Interviewer: An arginine on one strand of the target lies among aromatic and acidic side chains from an antibody Fv. The target is an Asp23/Gls24 family envelope stress response protein from Novibacillus thermophilus.

Target sequence: MKTMEHQDWTPFDQTALGTVEIAPEVIEFIAGTAALDVEGVHALSGGFVGDIQEKLGRKNVRKGIRVRIGDQEVEVALSVIMVYGSSIPRVANELQHKVKQSIETMTSLTVKRVNVYVTGVAWDK

Starting design: VH: EVQLVESGGGLVQPKGSLKLSCATSGFTFSNYEMHWVRQAPGKDLEWVARIGSKFNEGATYYAASVKDRITISRDDSQSMLYLEMNSLRSEDTAMYYCVRDPWSGGGGELEFWGQGTTLTVSS VL: EIQMTQTTSSLSASLGDRVTISCRASQDISKYLNWYQQQPDGAVKLLIYYADDLQSGVPSRFSGSGSGTDYSLTITNLEQEDIATYFCQQYLSSSLTFGGGTKLEIK

Structure prediction before any mutation:
């Protein structure tokens, strides 16, 4: 979220015809598509580290993606299940870069941070 | 300009009920998680309740101290946040703040605060 | 629930000083920690989020640090407008909790 004097969902500069705003759902879709394309990622999960209350009220967060919109920048948090036997550090690093690149390519937003929470492992069958 | 304006406070007798309102403007209200935070006179800030955006299907959470007596709700078509409070007690006397969260869901960053409205529960 | 402790309730300092305000969580909160400034008139604003990220519009003389259970807010070159009460708050849990606050006064 933006907190400057007119900060809100306007991550792009004003155009000659007005403003362009990007809904968080669009960013979630981009991030999710990119994340599921990374070899070693089994699935997105609804669990985030330390969020004991998730199952009680955060049903959309069960997609495993949360987005923070700031002043012309975004932060993304991903909760993932990795394929058993994958190198978690390597897969997480690739995941961070792919998500950042996908969001920045499709939008003018800067991705400040991509946090990856590995909540489980699973066989890729 | 982001604006959050609370109203509906006042003097209420114990066991009474009150509904607080927060009129918002300057942003697309339905995209944001919202909170109520209160502060009793001379006391610490206390988080009361939160309600998710349309992307979180309006999921609600409450502080344990107010569960079952308080309902948070929102009207996205009118850009309004509400806090309905029942069975009021003296410990509910406080300044109540409407607060915007920058996250699409599951946030917890209390980014913009209204000026607050005062609820006083008489003895 | 996660308890936040600010053991110093009041702090006095001179203009131009550097002050550090501490906050401790009852468990590891993985930098999910915010700092707020409450003015004497009751107005509240976010200063620092995620332990060390500066909120837009906040002067750079404010900074945050810490990890695990121990966190700090540092104010350098103290100014008159910094007279306020400072609160930490965790958001690891969906149930948000605040520290008890540290009131900063100028000598």
């Amino acid at each position: 979220m933006k907190t400057m004097e007119h900060q809100d969902w306007t991550p792009f500069d004003q155009t000659a015809l007005g403003t362009v705003e990007i809904a968080p759902e669009v960013i979630e879709f981009i991030a999710g598509t990119a994340a599921l394309d990374v070899e070693g990622v089994h699935a997105l999960s609804g669990g985030f580290v330390g969020d004991i209350q998730e199952k009680l009220g955060r049903k959309n967060v069960r997609k495993g993606i949360r987005v923070r919109i700031g002043d012309q920048e975004v932060e993304v948090a991903l909760s993932v299940i990795m394929v058993y036997g994958s190198s978690i550090p390597r897969v997480a690093n690739e995941l961070q870069h792919k998500v950042k690149q996908s969001i920045e390519t499709m939008t003018s937003l800067t991705v400040k941070r991509v946090n990856v929470y590995v909540t489980g492992v699973a066989w890729d069958k | 300009e982001v604006q959050l304006v609370e109203s509906g406070g006042g003097l209420v007798q114990p066991k009474g009920s009150l509904k607080l309102s927060c009129a918002t403007s300057g942003f697309t209200f339905s995209n944001y998680e919202m909170h109520w935070v209160r502060q009793a006179p001379g006391k610490d800030l206390e988080w009361v309740a939160r309600i998710g955006s349309k992307f979180n299907e309006g999921a609600t959470y409450y502080a344990a101290s107010v569960k079952d007596r308080i309902t948070i709700s929102r009207d996205d078509s009118q850009s309004m946040l509400y806090l309905e409070m029942n069975s009021l007690r003296s410990e509910d006397t406080a300044m109540y703040y409407c607060v915007r969260d920058p996250w699409s869901g599951g946030g917890g960053e209390l980014e913009f605060w209204g000026q607050g409205t005062t609820l006083t529960v008489s003895s | 629930e996660i308890q936040m402790t600010q053991t110093t309730s009041s702090l006095s300092a001179s203009l131009g000083d550097r002050v550090t305000i501490s906050c401790r969580a009852s468990q590891d909160i993985s930098k999910y920690l915010n700092w707020y400034q409450q003015q004497p008139d009751g107005a509240v604003k976010l200063l620092i989020y995620y332990a060390d990220d500066l909120q837009s519009g906040v002067p750079s003389r404010f900074s945050g640090s810490g990890s695990g259970t121990d966190y700090s807010l540092t104010i350098t070159n103290l100014e008159q407008e910094d007279i306020a009460t400072y609160f930490c708050q965790q958001y690891l849990s969906s149930s948000l909790t605040f520290g008890g606050g540290t009131k900063l006064e100028i000598k």

Numbering runs sequentially along each chain. What holds that arginine?

Designer: It is Arg68, which packs against heavy Pro102, heavy Trp103 and light Tyr49 and forms a salt bridge with heavy Glu109. All structures and binding effects here come from computation, with nothing measured.

Interviewer: The first step puts serine in place of heavy Gly107 in CDR-H3, and tryptophan in place of light framework Tyr49. What happens?

Designer: Predicted binding is much weaker, with no reliable pose. Gly107 grazes target Arg66, while Tyr49 hydrogen-bonds to target Lys112. Tryptophan lacks that hydroxyl and serine restricts the loop, so either could be responsible.

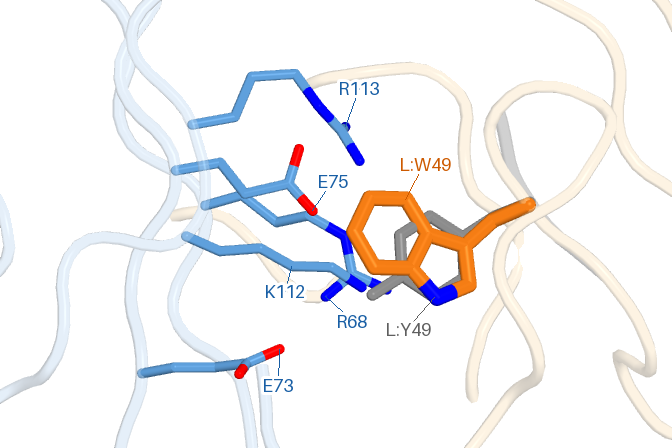
Tryptophan (orange) in place of light Tyr49 (gray), overlaid on the earlier pose near target Arg68 and Lys112 (blue). Dashes in these pictures mark polar contacts in a single prediction; some don't hold up in repeat predictions, and the text doesn't count them.

Interviewer: And asparagine in place of heavy Ser30 in CDR-H1, with valine in place of heavy Gly105 in CDR-H3?

Designer: Predicted binding is stronger, making this the best design so far. Position 30 has no lasting contact either way. Gly105 only brushes target Arg66; valine hydrogen-bonds to it through the backbone and packs against target Asn60. The pose shifts too, and neither mutation can take sole credit.

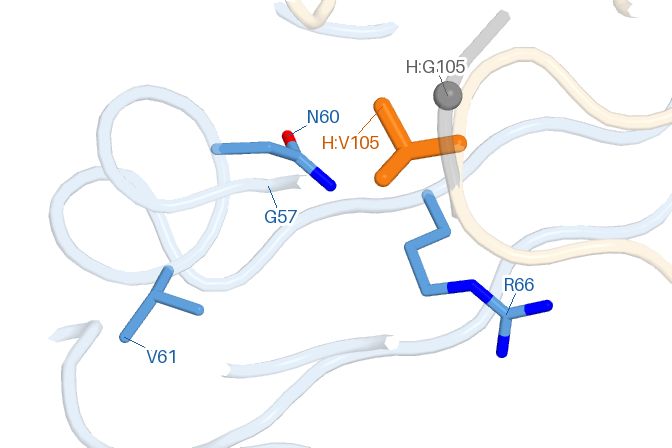
Valine in place of heavy Gly105, near target Asn60 and Arg66.

Interviewer: What about tryptophan in place of heavy Asn56 in CDR-H2, and phenylalanine in place of heavy Trp103 in CDR-H3?

Designer: By the model, it is far less likely to bind, and no dependable pose emerges. Trp103 covers target Arg66, Val67, Arg68 and Glu75, perhaps too much surface for a smaller ring. Added bulk at 56, which skims target Leu56, may also hurt.

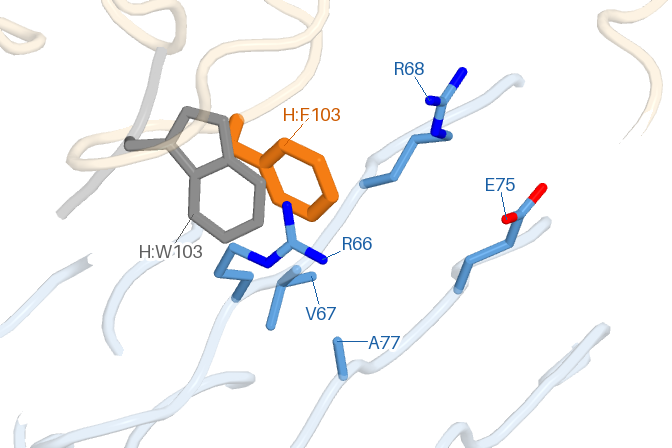
Phenylalanine in place of heavy Trp103, beside target Arg66 and Arg68.

Interviewer: Next come leucine in place of heavy Val105, isoleucine in place of heavy Gly106, and serine in place of light Tyr49.

Designer: Predicted binding is weaker. In a different pose, leucine reaches target Tyr117 and isoleucine lies across the target's strands. But Gly106's backbone bonds to target Gln53 and Arg66 go, and little Ser49 loses tyrosine's contacts. Extra packing apparently does not compensate.

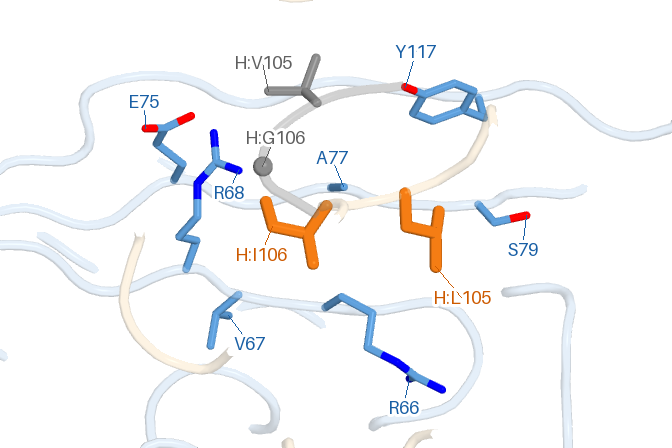
Leucine and isoleucine in place of heavy Val105 and Gly106, near target Arg66 and Tyr117, with the old binder overlaid on the new pose.

Interviewer: How about arginine in place of light Tyr49, and glutamine in place of light Ser94 in CDR-L3?

Designer: Predicted binding is about the same, so neither is kept. Arginine gains a salt bridge with target Glu75 but sits near target Arg68, Lys112 and Arg113, so attraction and repulsion may cancel. Glutamine keeps the backbone bond to target Asp51, trading target Ile52 for Lys55.

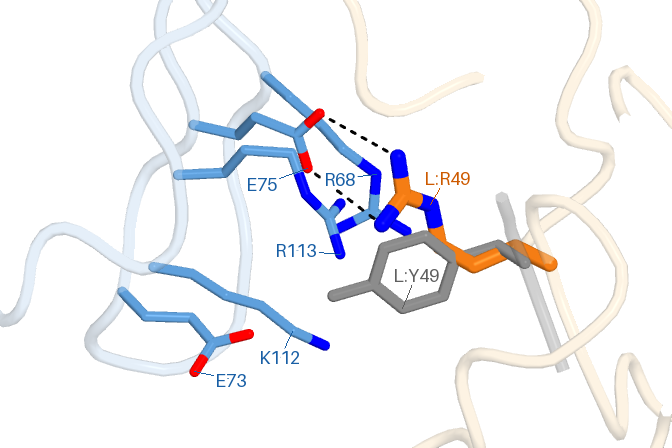
Arginine in place of light Tyr49, among target Arg68, Glu75 and Lys112.

Interviewer: Then aspartate in place of heavy Asn56, with glycine in place of heavy Ser104 in CDR-H3?

Designer: That is far less likely to bind, by the model, which finds no convincing pose. Asn56 hardly meets the target, whereas Ser104 hydrogen-bonds to target Glu28 and the Val67 backbone. Losing its hydroxyl is a plausible cause, though not isolated.

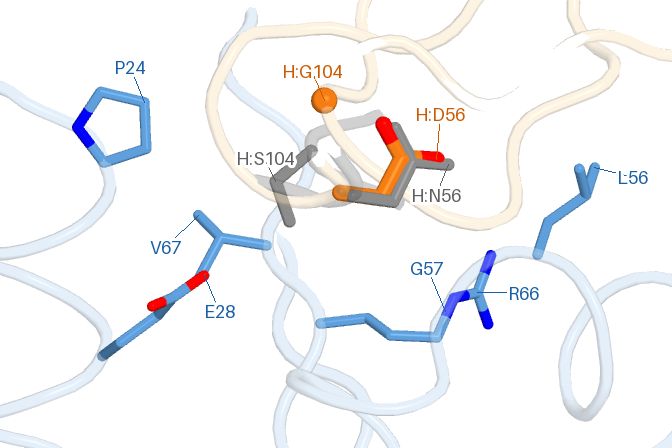
Glycine in place of heavy Ser104 and aspartate in place of heavy Asn56, overlaid on the earlier pose near target Glu28 and Leu56.

Interviewer: What does glutamate in place of heavy Pro102, in CDR-H3, do alone?

Designer: It leaves predicted binding much weaker and the pose uncertain. Proline packs against target Arg68 and bonds backbone to backbone with target Ile69. Its rigidity probably matters more than a possible charge pair.

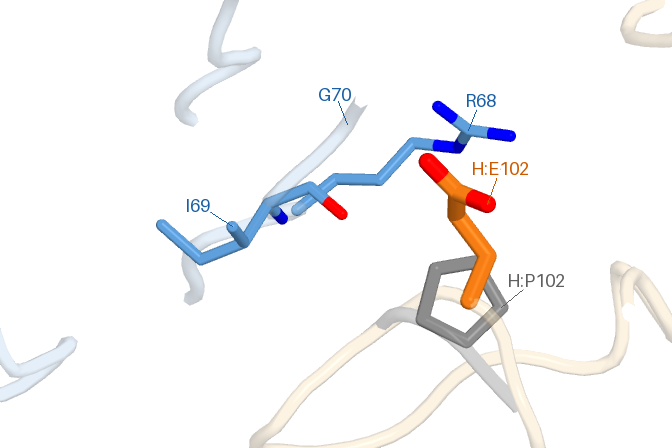
Glutamate in place of heavy Pro102, overlaid on the earlier pose by target Arg68 and Ile69.

Interviewer: And alanine in place of heavy Tyr32, in CDR-H1?

Designer: Predicted binding is far weaker, without a trustworthy pose. The ring's faint contact with target Ile69 does not explain that; it may support the neighbouring loops.

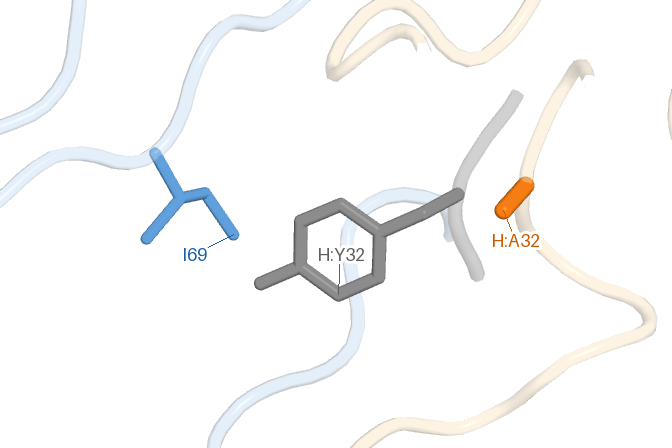
Alanine in place of heavy Tyr32, near target Ile69.

Interviewer: Suppose serine goes in place of light Asp53 in CDR-L2, and phenylalanine in place of light Ser94?

Designer: The model makes it much less likely to bind and settles on no pose. Serine cannot make Asp53's salt bridges with target Lys112 and Arg113. Phenylalanine may also crowd target Asp51 and Ile52, where Ser94 hydrogen-bonds.

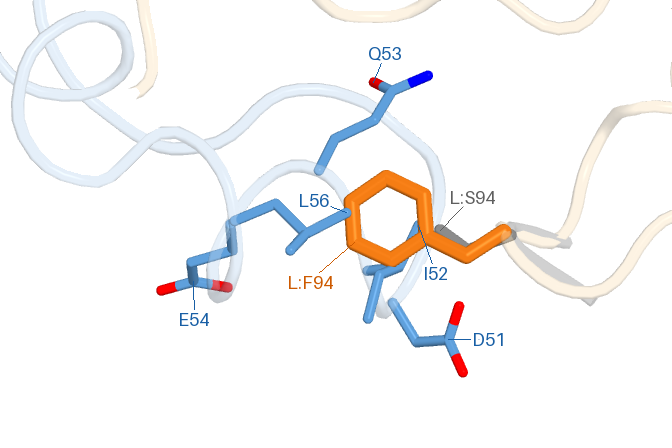
Phenylalanine in place of light Ser94, overlaid on the earlier pose near target Asp51 and Ile52.

Interviewer: Now CDR-H2 takes leucine in place of heavy Phe55 and aspartate in place of heavy Asn56.

Designer: The pair gives stronger predicted binding and becomes the best design so far. Leucine keeps the packing on target Pro24 and Glu25, adding Glu28 and a backbone bond to Asn60. Aspartate packs against target Leu56 and hydrogen-bonds to the target's Asn60 and Gly57 backbone. Its tolerance here suggests Gly104 caused the earlier loss.

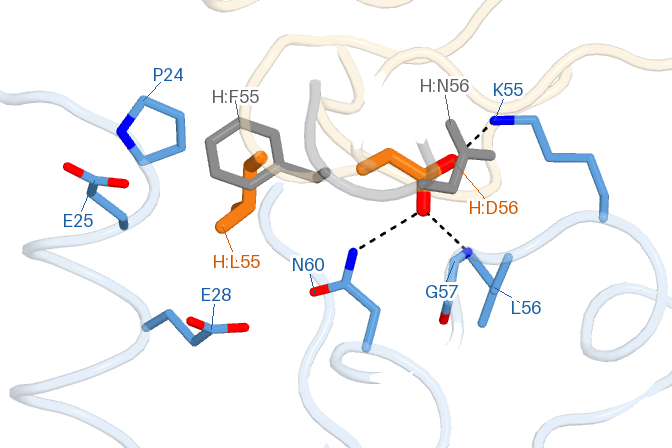
Leucine and aspartate in place of heavy Phe55 and Asn56, near target Pro24, Leu56 and Asn60.

Interviewer: What of phenylalanine in place of heavy Leu55, with threonine in place of light Ser30 and tryptophan in place of light Tyr32, both in CDR-L1?

Designer: Predicted binding is much weaker. In a shifted pose, phenylalanine gives up target Glu28 and Asn60. Tryptophan packs against target Tyr117 but loses tyrosine's hydrogen bond to it. Light position 30 stays out of steady contact. The blame cannot be divided.

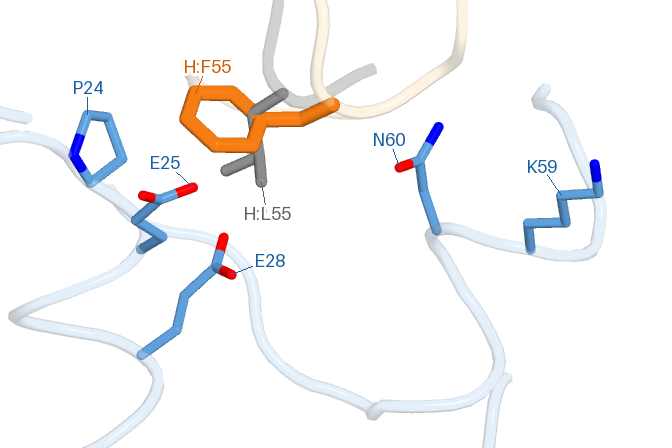
Phenylalanine in place of heavy Leu55, near target Pro24, Glu25 and Glu28.

Interviewer: And tryptophan in place of light Tyr32 by itself?

Designer: Less likely to bind, by the model. Tyrosine packs against target Val49 and hydrogen-bonds to target Tyr117; tryptophan merely grazes them as the pose moves. The larger ring seems poorly seated in this setting.

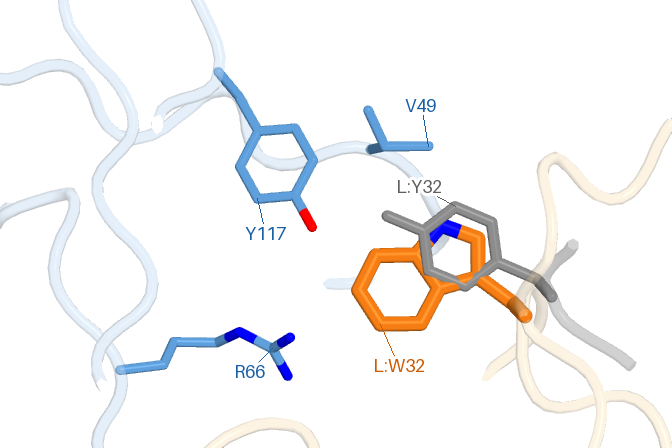
Tryptophan in place of light Tyr32, near target Val49 and Tyr117.

Interviewer: What about restoring glycine in place of heavy Val105?

Designer: Predicted binding is stronger, and this is now the best design so far. The contacts do not explain it: valine packs against target Leu56, Asn60 and Arg66, while glycine just brushes Arg66. The pose shifts, perhaps helped by a freer loop.

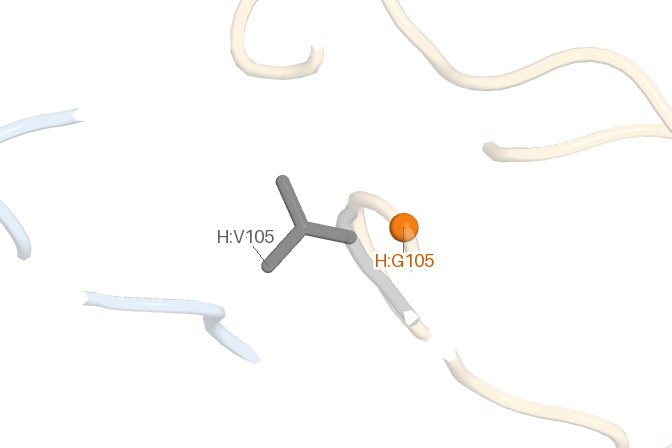
Glycine in place of heavy Val105, with the old binder overlaid on the new pose.

Interviewer: Then asparagine in place of heavy Ser53 in CDR-H2, phenylalanine in place of heavy Leu55, and tryptophan in place of light Tyr32?

Designer: More likely to bind, by the model, so all three carry forward. Asparagine newly skims target Pro24. Phenylalanine trades target Glu28 for Ala23 and bonds through its backbone to target Arg62. Tryptophan swaps tyrosine's hydrogen bond for packing on target Arg66, Ala77 and Tyr117. With the pose shifted, heavy Asp56 forms salt bridges with target Arg58 and Arg62. Both rings appear in an earlier losing step, so their value seems to depend on context.

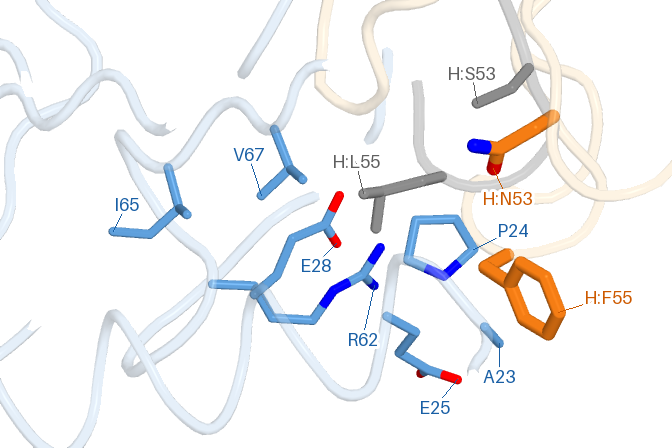
Phenylalanine and asparagine in place of heavy Leu55 and Ser53, near target Pro24 and Arg62.

Interviewer: And tyrosine in place of heavy Phe55, with glutamate in place of heavy Ser104?

Designer: Much weaker predicted binding, with no credible pose. Ser104 hydrogen-bonds to target Glu28 and Arg58; a longer, negative side chain could be crowded or repelled by Glu28. Tyrosine's added hydroxyl near target Pro24 may contribute.

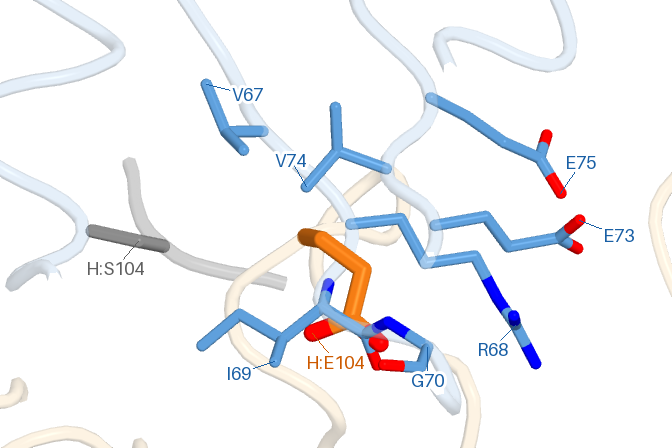
Glutamate in place of heavy Ser104, overlaid on the earlier pose near target Val67 and Glu75.

Interviewer: Which design comes out best overall?

Designer: The one with heavy Asn30, Asn53 and Asp56 and light Trp32. Its predicted binding is far stronger than the start's, with a confidently modelled interface.

Its sequence: VH: EVQLVESGGGLVQPKGSLKLSCATSGFTFNNYEMHWVRQAPGKDLEWVARIGNKFDEGATYYAASVKDRITISRDDSQSMLYLEMNSLRSEDTAMYYCVRDPWSGGGGELEFWGQGTTLTVSS VL: EIQMTQTTSSLSASLGDRVTISCRASQDISKWLNWYQQQPDGAVKLLIYYADDLQSGVPSRFSGSGSGTDYSLTITNLEQEDIATYFCQQYLSSSLTFGGGTKLEIK

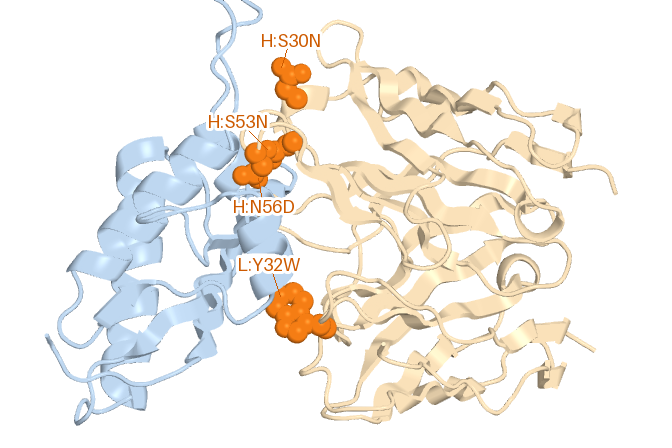
The final complex, target pale blue and binder pale orange, with side chains that differ from the start as orange spheres.

Interviewer: What does this target want from a binder?

Designer: The predictions favor a CDR-H3 laid along target Arg66 to Ile69, with rigid Pro102, broad Trp103, small polar Ser104, and glycines at 105 and 106. They favor acids facing the target's arginines: heavy Glu109 at Arg68, heavy Asp56 at Arg58 and Arg62, and light Asp53 at Arg113. Heavy 55 suits a hydrophobic side chain over target Pro24, and light 32 an aromatic beside target Tyr117, the choice depending on the surrounding design. Keep heavy Tyr32 and a long side chain at light 49, such as tyrosine. Avoid glutamate at heavy 102, and be wary of replacing heavy Ser104 or adding bulk to CDR-H3 just to gain contacts.